Minibinder variants against a cobyric acid synthase domain

The target is the GATase cobBQ-type domain of cobyric acid synthase from Mycobacterium sp.

Target sequence: GLRVAAVRLPRISNSTDIEALACEPGVTVRWVTDPADVADADVVVLPGTKATVADLQWLRTAGLAEPIAAHAGAGRPLLGICGGFQMLCRHIDDAVESRAGRVDGLGLLDADIAFAAEKTLRHRTTPLQGYEIHHGQVTRCAADDWAGIGVRRDAVYGTHWHGLFDNDGF

Starting binder: RDDPDMDPSERKARIAAKIAAFKERKRREAGDPDADVDDEALFLFILSQGVSPFYAILLLMLYPGNQ

All structures and all effects on binding described here are computed rather than measured.

Problem: The first step changes the binder's serine 9 to glutamate and methionine 61 to isoleucine. Ser9 grazes target Gly1, while Met61, in helix 3, rests against target Pro77, Leu79, Trp146 and Tyr157. Do these swaps make a better or a worse binder?

Solution: Neither; predicted binding stays comparable, and the starting design remains the incumbent. The binder shifts, and Glu9 has no lasting partner. Ile61 keeps methionine's neighbours, suggesting that this hydrophobic patch accepts another aliphatic side chain of similar size.

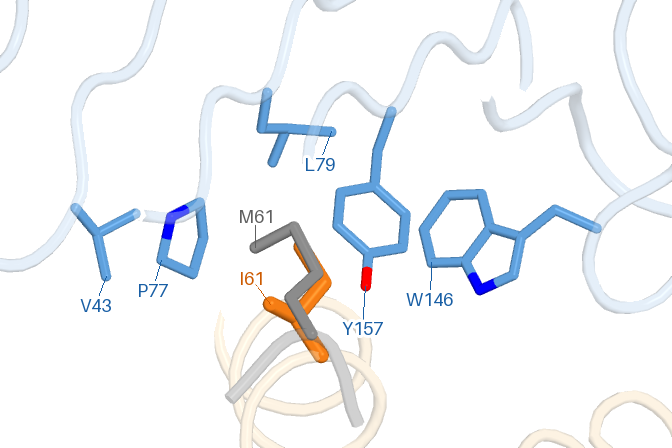
Methionine 61 (gray) to isoleucine (orange), with target Pro77, Leu79, Trp146 and Tyr157 in blue. Dashes in these pictures mark polar contacts in a single prediction; a bond that most other predictions lack is treated as absent in the text.

Problem: Binder Phe54 contacts target Asp17 and Leu21, and binder Tyr55 contacts target Leu2, Glu24 and Val27. Does changing phenylalanine 54 to tyrosine and tyrosine 55 to asparagine give a weaker or stronger partner?

Solution: Weaker, the prediction suggests. Tyr54 hydrogen-bonds to target Asp17 and trades Leu21 for Ala20, while Asn55 retains only Glu24. Lost hydrophobic contact may outweigh the new bond, though neither swap is tested alone.

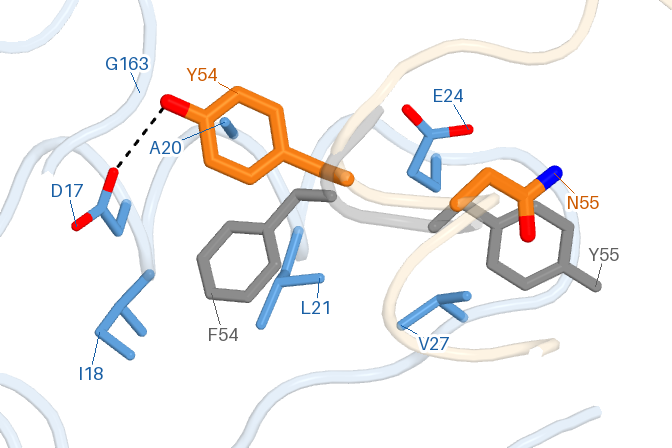
Phenylalanine 54 to tyrosine and tyrosine 55 to asparagine, with target Asp17, Leu21, Glu24 and Val27.

Problem: Binder Asp39, in helix 2, touches target Ala147 and forms a salt bridge with Arg152. Binder Leu60 leans on target Trp146. Would aspartate 39 to lysine with leucine 60 to tyrosine be a gain or a loss?

Solution: A large predicted loss. The binder cannot be placed reliably, so its new contacts are unknown. Lysine may repel the arginine, or tyrosine may crowd the tryptophan.

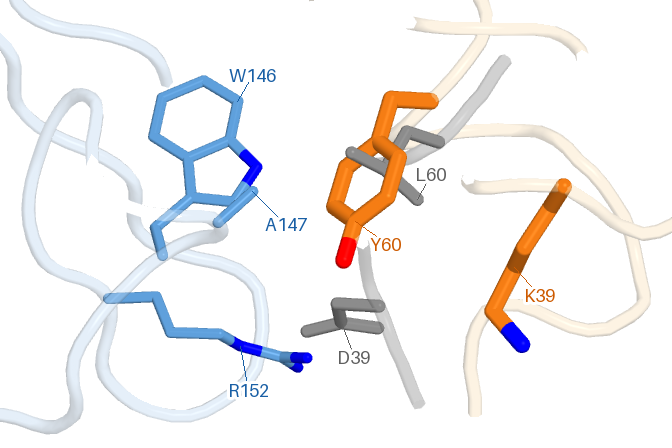
Leucine 60 to tyrosine and aspartate 39 to lysine, with target Trp146, Ala147 and Arg152.

Problem: Binder Phe54 sits against target Asp17 and Leu21, while Pro64, in a binder loop, skims target Arg152 and Tyr157. What do phenylalanine 54 to methionine and proline 64 to valine do to binding?

Solution: They are predicted to impair it severely. No dependable bound arrangement emerges, so contacts cannot explain the drop or assign it to either swap.

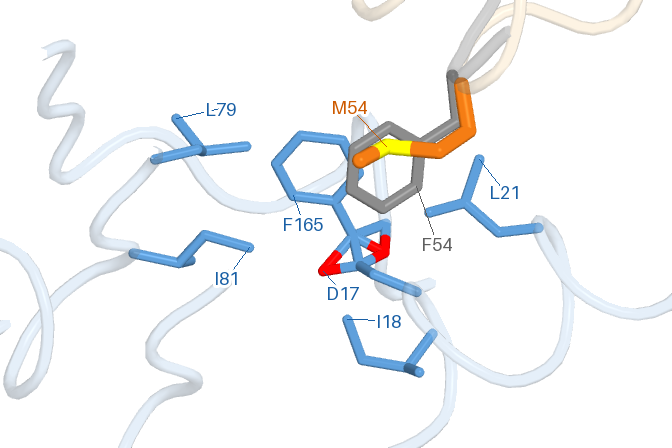
Phenylalanine 54 to methionine, with target Asp17, Leu21 and Phe165.

Problem: Binder Arg11, in helix 1, forms a salt bridge with target Glu24, and binder Met61 occupies the patch around target Leu79. Does arginine 11 to tryptophan with methionine 61 to valine do anything to binding?

Solution: Yes, it weakens modelled binding. Trp11 lies against target Pro25 without the salt bridge, and the shorter Val61 no longer reaches Leu79. Binder Asp39 also loses its bridge to target Arg152. Any of these losses could contribute.

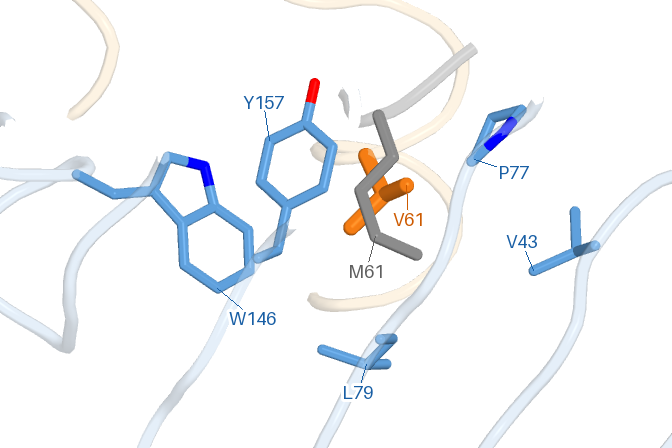
Methionine 61 to valine, with target Pro77, Leu79, Trp146 and Tyr157.

Problem: Binder Arg11 and Tyr55 both meet target Glu24, and the tyrosine also covers target Leu2 and Val27. Should a variant with arginine 11 to methionine and tyrosine 55 to lysine be prioritized?

Solution: No; expected binding falls. The variant's placement is uncertain, but removing both a charge pair and a ring that covers hydrophobic residues is a plausible cause.

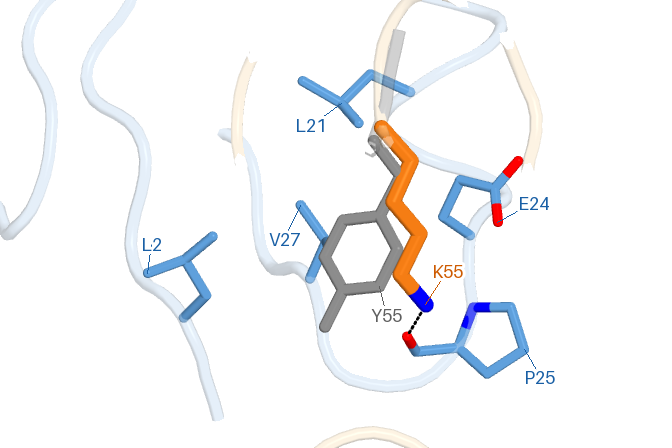
Tyrosine 55 to lysine, with target Leu2, Glu24 and Val27.

Problem: Binder Asp39 meets target Ala147 and Arg152, while binder Leu62, in helix 3, touches target Leu2 and Pro77. Do aspartate 39 to glutamate and leucine 62 to methionine make a better or a worse binder?

Solution: A slightly worse one, by prediction, so the starting design is still the incumbent. Glu39 keeps the Arg152 salt bridge, and Met62 adds target Asp42 to leucine's partners. Packing lost elsewhere, at target Val27, Pro127 and Leu128, may account for the small decline.

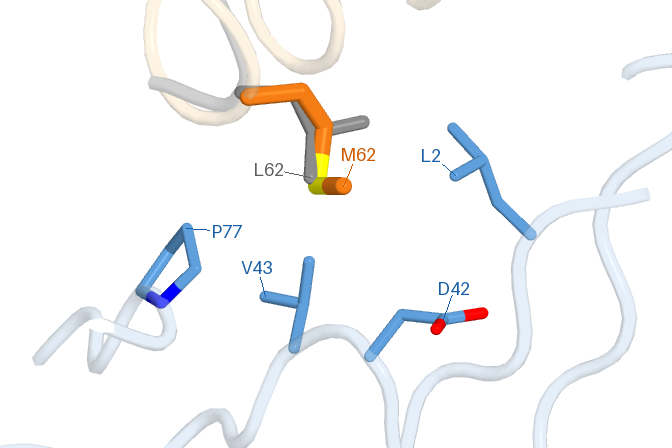
Leucine 62 to methionine, with target Leu2, Asp42 and Pro77.

Problem: Asp5 lies in a binder loop with no persistent target contact. Is the aspartate 5 to asparagine variant a weaker or stronger partner?

Solution: Apparently neither, as computed, and the incumbent stays. Asn5 also finds no regular partner, which probably explains why removing the charge matters little.

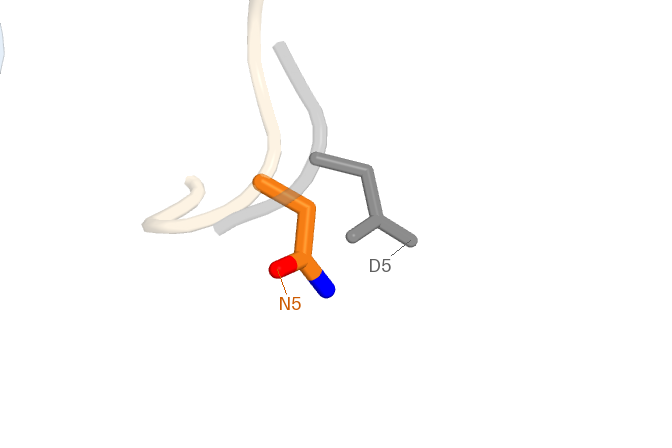
Aspartate 5 to asparagine, with no target residue near enough to draw.

Problem: Binder Phe54, early in helix 3, sets its ring against target Asp17 and Leu21. Would phenylalanine 54 to alanine be a gain or a loss?

Solution: A large predicted gain, and this variant becomes the incumbent. Ala54 contacts target Phe165, and binder Lys12 now reaches target Leu2. The ring may have been too bulky, with a methyl group letting the helix settle more comfortably. That reading fits the poor results with tyrosine and methionine here, although both came with other swaps.

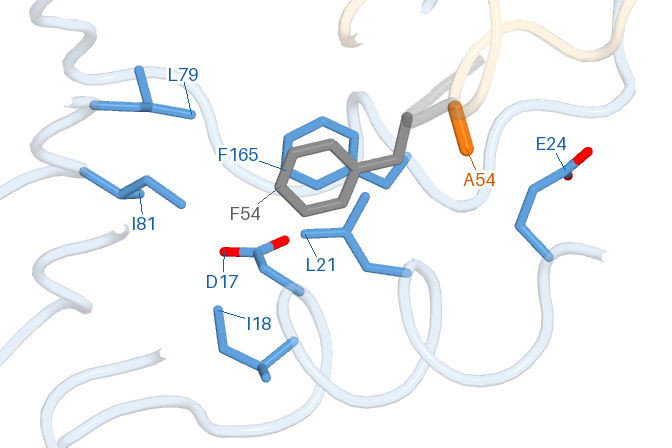
Phenylalanine 54 to alanine, with target Asp17, Leu21 and Phe165.

Problem: In the incumbent, Asp39 touches target Trp146 and Ala147 and pairs with Arg152. Binder loop residue Ser52 hydrogen-bonds to target Glu24. What do aspartate 39 to glutamate and serine 52 to arginine do to binding?

Solution: They enhance predicted binding slightly, and both are carried forward. Glu39 holds on to Ala147 and Arg152, while Arg52 forms a salt bridge with Glu24. The added charge pair may help, but this step does not separate the two swaps.

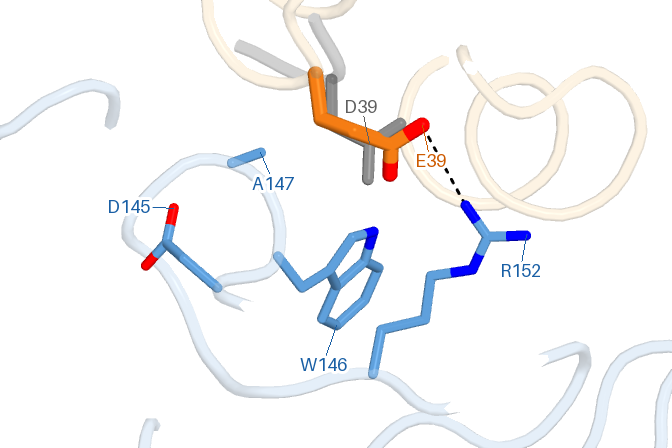
Aspartate 39 to glutamate, with target Trp146, Ala147 and Arg152.

Problem: Ser9, in the incumbent's first helix, has no consistent target partner. Does serine 9 to aspartate do anything to binding?

Solution: Not really; it is computed to be neutral and is not kept. Asp9 hydrogen-bonds to the backbone of target Gly1, but such a bond at a chain end may offer little over contact with water.

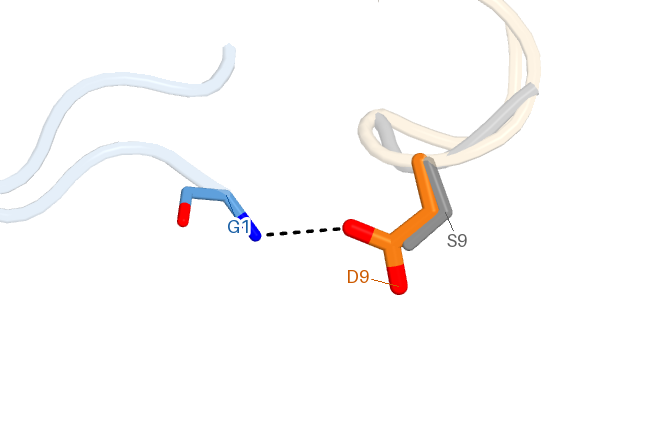
Serine 9 to aspartate, with target Gly1.

Problem: Binder Arg11 now pairs with target Glu24 and hydrogen-bonds to the backbone of Pro25. Should arginine 11 to lysine be prioritized?

Solution: No; predicted binding falls. Lys11 keeps the positive charge but only brushes Glu24, losing both the salt bridge and the backbone bond. Arginine's reach and its broad hydrogen-bonding tip seem to matter beyond charge alone.

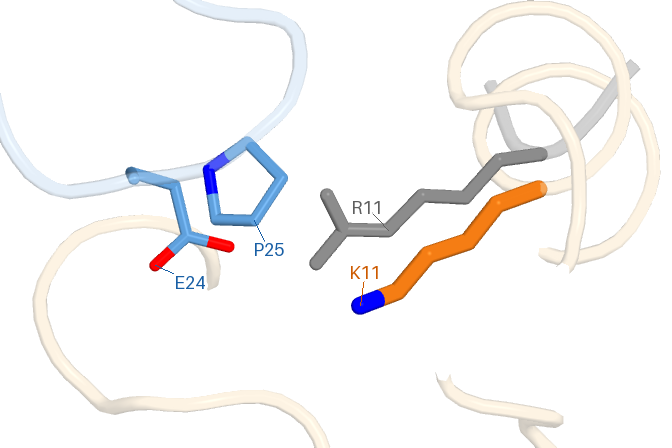
Arginine 11 to lysine, with target Glu24 and Pro25.

Problem: Neither Asp5 in the binder's opening loop nor Leu59 in its third helix stays in touch with the target. Do aspartate 5 to asparagine and leucine 59 to methionine make a better or a worse binder?

Solution: A better binder, by prediction, and the new incumbent. Asn5 remains uninvolved, Met59 lightly touches target Leu2, and binder Leu58 gains contact with target Val4. Because the asparagine swap was neutral alone in an earlier background, methionine is the likelier contributor, perhaps by adjusting how its neighbour packs.

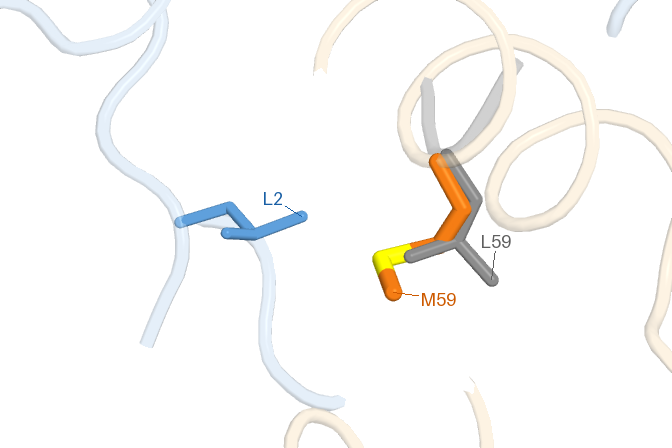
Leucine 59 to methionine, with target Leu2.

Problem: Binder Met61 nestles among target Pro77, Leu79, Trp146 and Tyr157 and makes a backbone hydrogen bond to Tyr157. Is the methionine 61 to tyrosine variant a weaker or stronger partner?

Solution: Much weaker, the prediction suggests. Tyr61 keeps Trp146 and Tyr157 but loses Pro77, Leu79 and the hydrogen bond. The binder moves, bringing its Glu40 near the similarly charged target Asp145. The rigid ring probably cannot fit where the flexible methionine does.

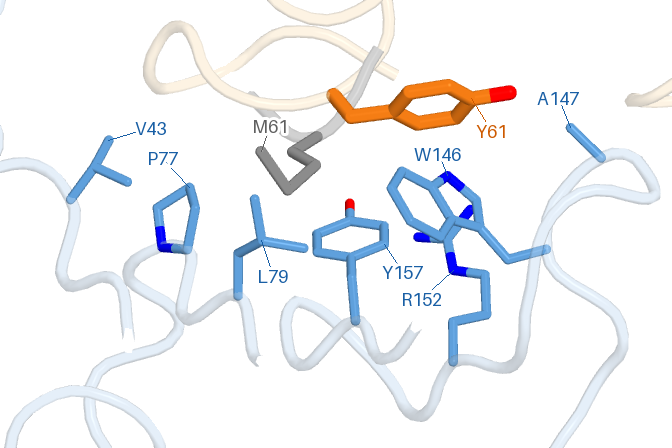
Methionine 61 to tyrosine, with target Pro77, Leu79, Trp146 and Tyr157.

The best design overall carries aspartate 5 to asparagine, aspartate 39 to glutamate, serine 52 to arginine, phenylalanine 54 to alanine and leucine 59 to methionine. It is predicted to bind far better than the start, with a confidently modelled interface.

Its sequence: RDDPNMDPSERKARIAAKIAAFKERKRREAGDPDADVDEEALFLFILSQGVRPAYAILMLMLYPGNQ

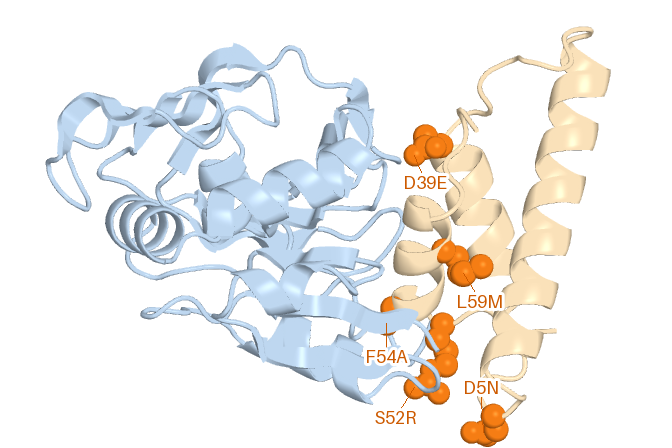
The final complex, with the target pale blue, the binder pale orange and side chains that differ from the start as orange spheres.

The predictions favor a binder whose third helix presents a well-fitted hydrophobic face. Binder Tyr55, Leu58 and Leu62 cover the region around target Leu2, while binder Ile57, Leu60 and Met61 gather around target Trp146. From helix 2, Phe43 and Leu47 meet target Leu128. Position 54 does best with a small alanine, position 61 with methionine or perhaps isoleucine, and position 59 probably with methionine.

Around this core, the predictions favor complementary charges: arginine at binder positions 11 and 52 facing target Glu24, and an acidic side chain at 39 facing target Arg152. They disfavor lysine at 11, bulk at 54 and tyrosine at 61. On the less certain evidence of paired swaps, they also discourage a positive charge at 39, valine at 61, and asparagine or lysine in place of the ring at 55.